Side-chain choices in a minibinder against translation initiation factor 1A

The surface we are covering on translation initiation factor 1A is an exposed strand edge and its neighbouring loops, where arginines and a lysine lie beside a tryptophan and several other hydrophobic residues.

Here is the target: MGKDKNQPTQEEIEISRIRVPRQNEVLAVVESMVGGDRLRAKCDDGNERICRIPGKMRKRIWIRTGDLILVEPWVVQSNERGDVAFKYTSTQANWLRRKGYVKGMIIE

And here is our starting minibinder, 86 residues long: GPPEEEVEVVIKSYTKDEEELWDRVLELLEEKGYGKLLMLMEDDGRVQIYLIANVTGKSEEEKEKIRKQLEELAKEIEKIIEEINQ

Structure prediction before any mutation:
Amino acid sequence: MGKDKNQPTQEEIEISRIRVPRQNEVLAVVESMVGGDRLRAKCDDGNERICRIPGKMRKRIWIRTGDLILVEPWVVQSNERGDVAFKYTSTQANWLRRKGYVKGMIIE
Amino acid sequence: GPPEEEVEVVIKSYTKDEEELWDRVLELLEEKGYGKLLMLMEDDGRVQIYLIANVTGKSEEEKEKIRKQLEELAKEIEKIIEEINQ
């Protein structure tokens, strides 16, 4: 399979789509499911949060223990609660770990 | 615009083969033209599957028909889980 010399690889495309945390977002690793479309996540800022998976999350999403996600803490109870803002693929998560974006988390 | 409204059906179960379950559920949903799927998976095989359809602006009759379609789809998924767990 030859590629056009100007076309990016699939991996390069996937890396280019990595959502970098905004000021109000933190990286997190999913620890467990807590029922009712909620999960517990260990966040890079040191907090454990119960996170809601908003209904606007798009179709065909699979979230498992150990996944890397972005969390947007709530304004109220910001250290304890948040929304899942994004779920990374394993390729994206590996890239983020290699570049040093993931700190304070259990290594996987 | 009108407020968004959704109907959902939830399956709570166990699978001994997460990847087979995912693949077969995706295949089923592609065959049926179904909308949103959220699957939450614990590391011990416990699974929650949410089948979600947008019903914004639909009549009560249309909403009930859609709910029944989701319930039928859930029964098919439960059969898939049973087959995997044999």

Every structure and binding effect we discuss comes from computation, not from measurement.

The binder's second strand pairs with the target's backbone from Arg60 to Thr65. Its first helix lies over target Arg60, Trp62 and Arg64, and its third strand reaches target Asp37. Mutations are always in the binder, and each variant is built on the running best and compared with it.

We begin with Gly35Tyr and Met39Leu. The loop glycine has no steady partner, while the second-strand methionine rests on target Trp62 and makes backbone hydrogen bonds with Ile61 and Ile63. Predicted affinity falls. No reliable bound structure emerges, so we cannot tell which mutation is responsible.

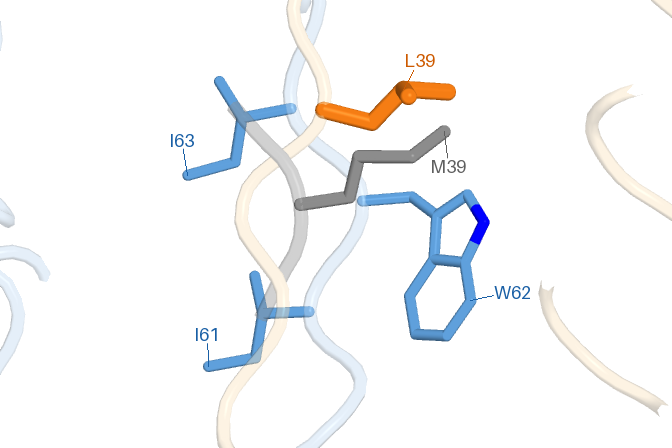
Met39Leu near target Ile61, Trp62 and Ile63, with the old side chain gray, the new one orange and target residues blue. Only one of the repeated predictions is pictured each time, with dashes for its possible hydrogen bonds; the description keeps to bonds found in a majority of the models.

Glu30Asp shortens a first-helix acid that forms a salt bridge with target Arg60. The variant is superior by the score and becomes the running best. Aspartate keeps the bridge, and binder Ile52 now meets target Arg58. Perhaps the shorter side chain lets the binder settle closer.

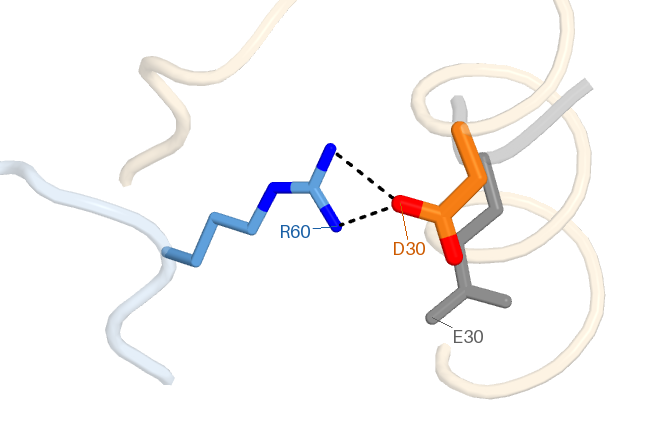
Glu30Asp beside target Arg60.

On the second strand, Glu42Phe replaces a glutamate that lies against target Met33 and hydrogen-bonds to its backbone. This is predicted to be very damaging. The binder's placement becomes uncertain, plausibly because a phenyl ring cannot supply that hydrogen bond.

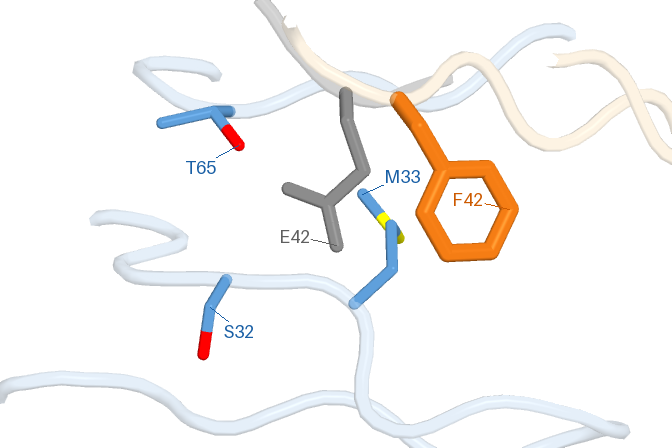
Glu42Phe with target Ser32, Met33 and Thr65.

Leu38Tyr, on the same strand, changes a leucine nestled against target Ile53 and Ile61. The modelled interaction gets much weaker. We have no dependable pose to inspect, but a long, polar-tipped ring may not fit this hydrophobic spot.

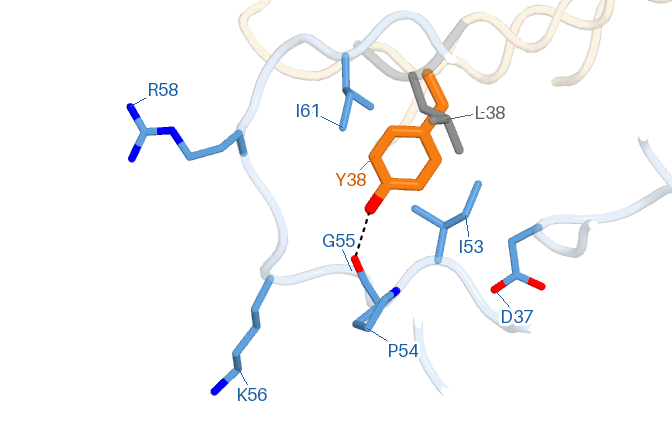
Leu38Tyr among target residues including Ile53, Arg58 and Ile61.

Now take Asp30Glu with Ile52Val, altering the partner of target Arg60 and the third-strand residue touching target Arg58. Predicted affinity falls sharply. The salt bridge survives, but valine only grazes Arg58. Since the drop exceeds the earlier gain at position 30, the smaller valine probably contributes.

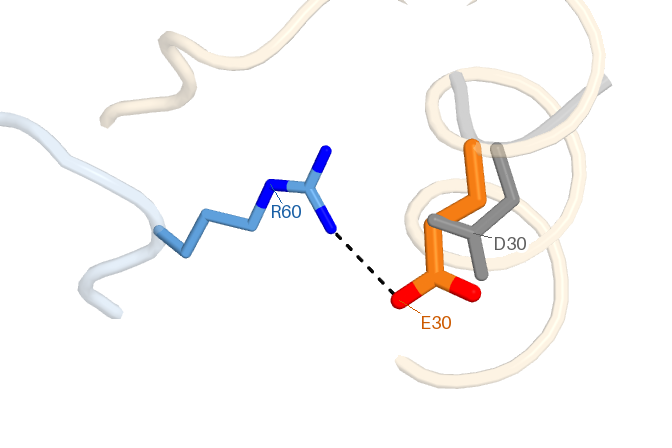
Asp30Glu beside target Arg60.

Trp22Leu and Leu37Asp come together. The helix tryptophan covers target Arg60, Ile61 and Trp62; the strand leucine leans on Arg60 and pairs with the backbone of Arg58, Arg60 and Ile61. The variant is far inferior by the score, and its position on the target is unresolved. Both mutations remove hydrophobic surface, so either could be at fault.

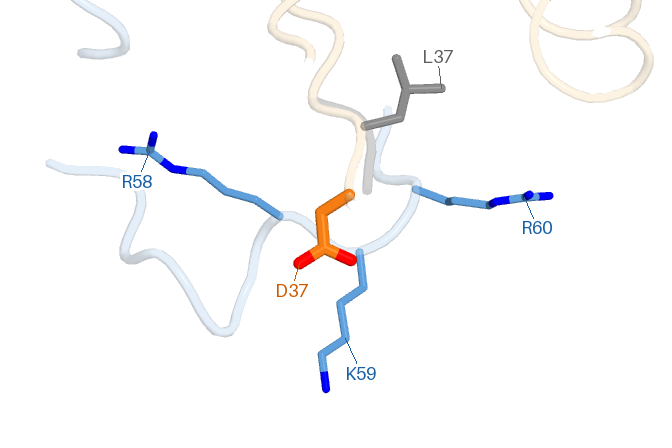
Leu37Asp, overlaid on the earlier design's pose, with target Arg58, Lys59 and Arg60.

What about Trp22Phe alone, putting a smaller ring over target Arg60, Ile61 and Trp62? The modelled interaction gets weaker. Phenylalanine reaches only Trp62, and binder Leu40 loses touch with target Asp37. It seems to take tryptophan's double ring to span this patch.

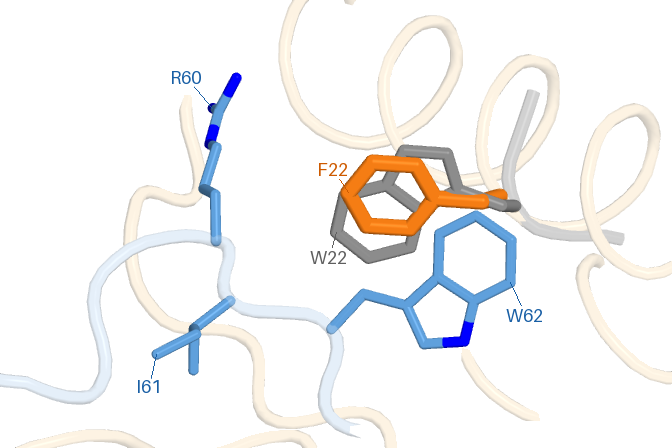
Trp22Phe with target Arg60, Ile61 and Trp62.

Next, Asp30Glu joins Leu40Glu. The aspartate bridges to target Arg60, and the strand leucine sits among target Met33, Asp37, Ile53 and Ile63. The pair is predicted to be severely damaging, and yields no trustworthy pose. An acid among hydrophobic groups, next to another acid, likely adds to the cost of reverting position 30.

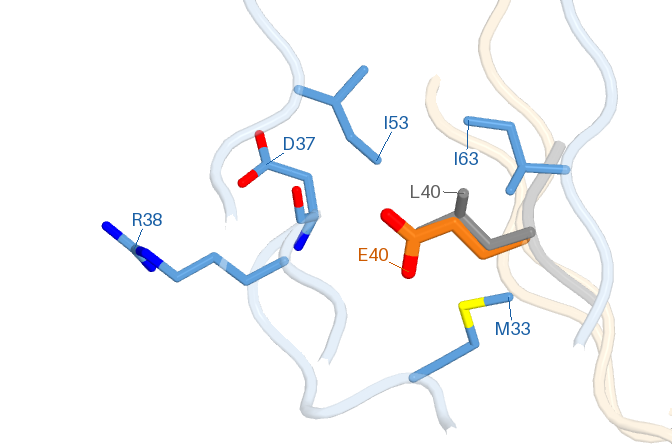
Leu40Glu, overlaid on the earlier design's pose, with target Met33, Asp37, Arg38, Ile53 and Ile63.

Glu42Gln removes the charge from the residue bonded to the backbone of target Met33. Predicted affinity is essentially unchanged, and we keep glutamate. Glutamine preserves both the hydrogen bond and the packing. Taken with the phenylalanine result, this suggests that shape and hydrogen bonding matter more here than charge.

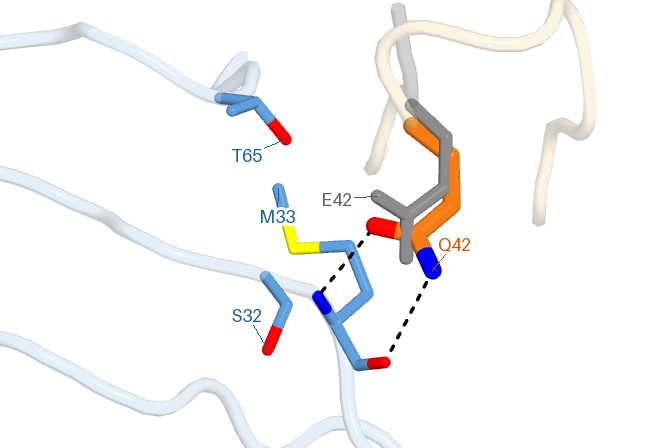
Glu42Gln with target Ser32, Met33 and Thr65.

Consider Gly35Asp with Met41Gly. The loop glycine just brushes target Lys59 and Arg60. The strand methionine lies on target Trp62 and Arg64, its backbone bonded to Ile63 and Thr65. Predicted affinity rises, and both mutations are carried forward. Asp35 adds a backbone hydrogen bond with Arg60, and Gly41 keeps the strand pairing, though binder Leu40 parts from Ile63. A better anchored loop or less crowding at position 41 could explain the gain.

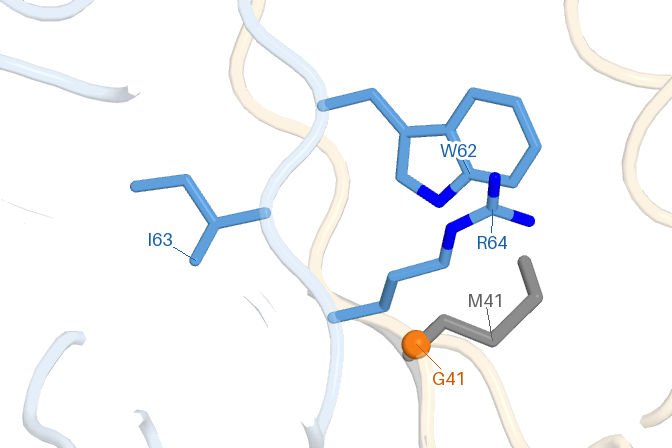
Met41Gly with target Trp62, Ile63 and Arg64.

Gly41Trp then puts a large ring where only backbone meets target Ile63 and Thr65. By the score, this is far inferior. The backbone bonds persist and tryptophan reaches target Arg64. Elsewhere, binder Glu8 bridges to target Arg58, and binder Tyr50 stops resting on target Asp37. Those distant changes hint that the bulk shifts the whole binder.

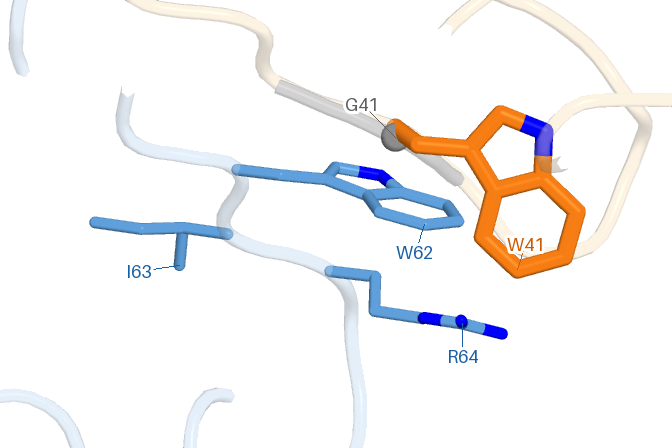
Gly41Trp with target Trp62, Ile63 and Arg64.

Back on the helix, Asp30Tyr exchanges the acid paired with target Arg60 for an aromatic residue. Predicted affinity falls steeply. Tyrosine hardly reaches the arginine, and new contacts from binder Glu8 to target Arg58 and binder Leu38 to target Ile63 apparently cannot replace the lost salt bridge.

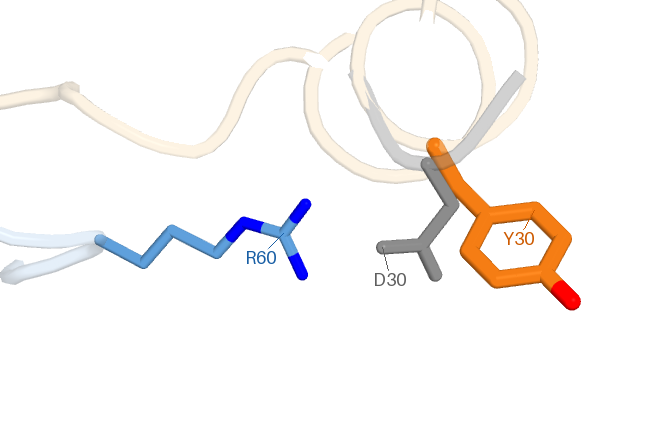
Asp30Tyr beside target Arg60.

Met39Arg changes the strand residue that lies on target Trp62 and pairs with Ile61 and Ile63. The modelled interaction becomes far weaker. No convincing complex is predicted, but a positive charge may be unwelcome on such an arginine-rich surface.

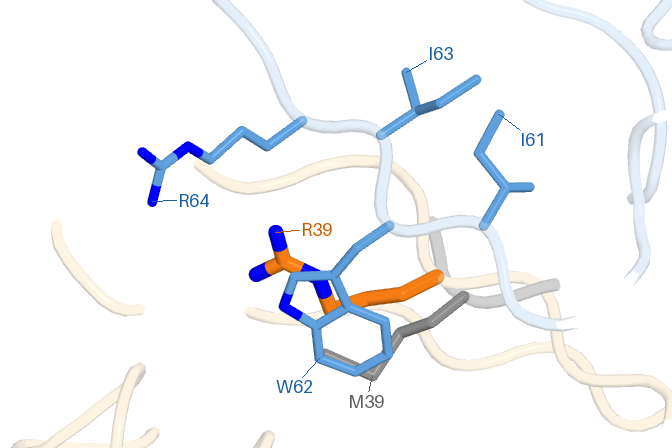
Met39Arg with target Ile61, Trp62, Ile63 and Arg64.

Leu38Trp arrives with Tyr50His. The leucine touches target Ile53, Arg58 and Ile61, while the third-strand tyrosine rests on target Asp37 and bonds to the backbone of Gly36. Together they are predicted to be highly damaging. Tryptophan meets Asp37 and Arg58 but neither isoleucine, and histidine finds no steady partner. Binder Asp35 gains packing against target Arg60, while binder Leu37 loses it, along with two backbone bonds. The larger ring may pry the strands apart, though histidine could share the blame.

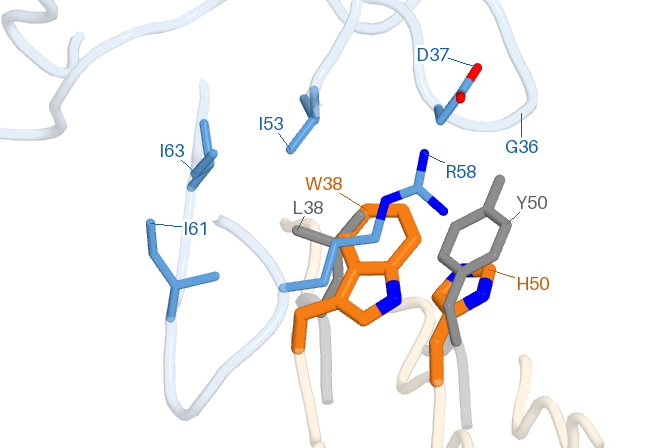
Leu38Trp and Tyr50His with target residues including Gly36, Asp37, Ile53 and Arg58.

Glu18Trp and Tyr50Glu alter that same tyrosine and a helix glutamate that touches target Trp62 and bridges to Arg64. This variant is inferior by the score. Trp18 contacts both residues, but neither it nor binder Glu19 forms a salt bridge with Arg64. Glu50 leaves target Gly36 and Asp37 to pair with Arg58. Other contacts shift too, and the losses presumably outweigh the gains.

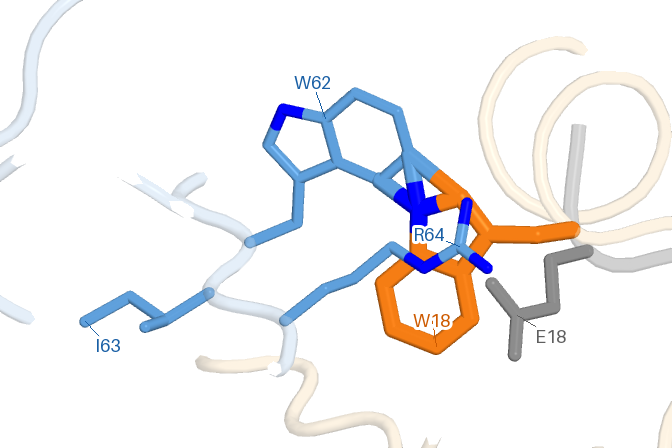
Glu18Trp with target Trp62, Ile63 and Arg64.

With Trp22Arg and Gly41Asn, we change the ring spanning target Arg60 to Trp62 and the glycine paired with target Ile63 and Thr65. Predicted affinity falls a long way. Arg22 touches only Trp62, while Asn41 keeps the pairing and reaches target Arg64. Among other shifts, binder Glu19 leaves Trp62. Lost aromatic coverage and added bulk at position 41 are both plausible causes.

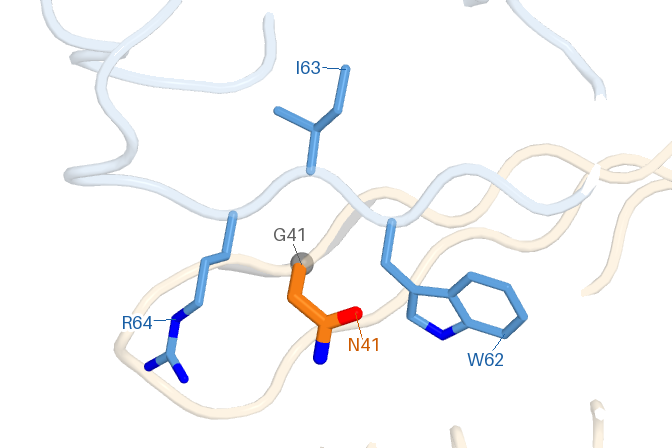
Gly41Asn with target Trp62, Ile63 and Arg64.

Glu18Pro accompanies Leu37Ile. The glutamate contacts target Trp62 and Arg64; the leucine lies on target Arg60 and bonds to the backbone of Arg58, Arg60 and Ile61. The combination is predicted to be advantageous and becomes the running best. Proline stays on Trp62 without the salt bridge, isoleucine retains leucine's contacts, and binder Asp35 settles against Arg60. The contacts alone hardly explain this. Proline may suit the start of the helix, or branched isoleucine the strand.

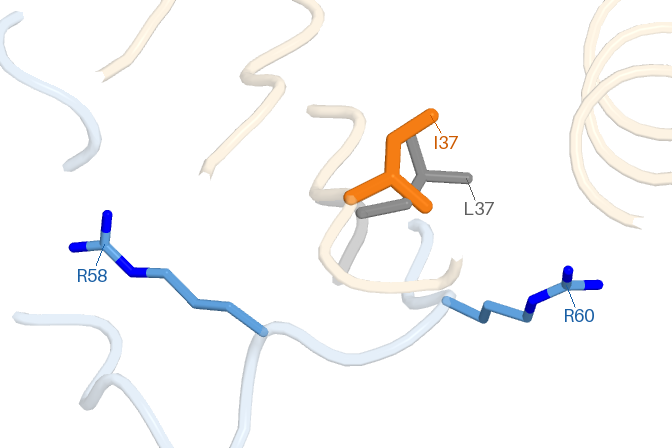
Leu37Ile with target Arg58 and Arg60.

Glu19Asp shortens a helix acid that touches target Trp62 and bridges to Arg64. It is predicted to be tolerated, with no clear gain, so glutamate stays. Both contacts remain, suggesting that either length can reach.

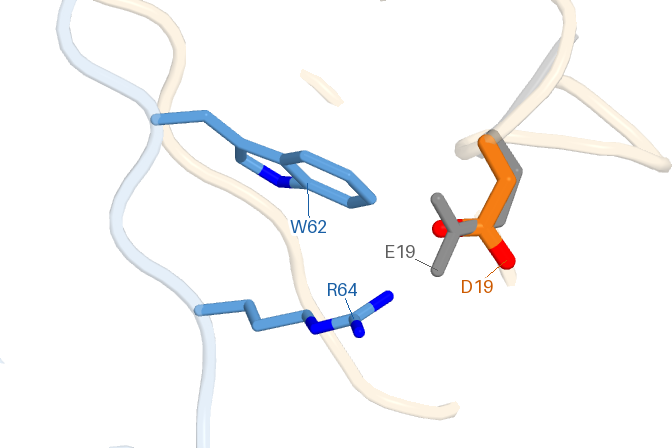
Glu19Asp with target Trp62 and Arg64.

The best design overall carries Glu18Pro, Glu30Asp, Gly35Asp, Leu37Ile and Met41Gly. It is far superior to the start by the score, and its interface is modelled with confidence.

Its sequence is: GPPEEEVEVVIKSYTKDPEELWDRVLELLDEKGYDKILMLGEDDGRVQIYLIANVTGKSEEEKEKIRKQLEELAKEIEKIIEEINQ

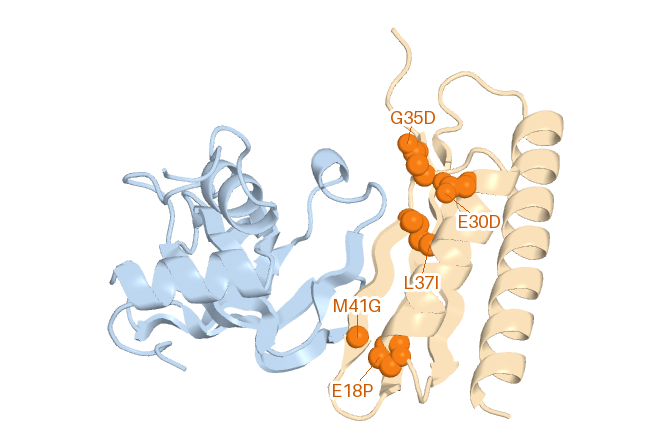
The final complex, with the target pale blue, the binder pale orange and side chains that differ from the start as orange spheres.

So what does this target want? The predictions favor a binder strand, positions 37 to 41, paired with the target's exposed backbone. Along it they favor leucines at 38 and 40 against the patch around target Ile53, methionine at 39 on target Trp62, and glycine at 41. Position 42 does well with glutamate or glutamine bonding to target Met33.

On the binder's helix, they favor tryptophan at 22, aspartate at 30 facing target Arg60, and either acid at 19 facing target Arg64. Binder Tyr50 and Ile52 appear worth keeping, as do Pro18, Asp35 and Ile37, although the evidence for each comes only from paired mutations.

The predictions argue against large rings at binder positions 38, 41 and 42, against shrinking the ring at 22 or losing the acid at 30, and against a positive charge at 39 or, probably, a negative one at 40.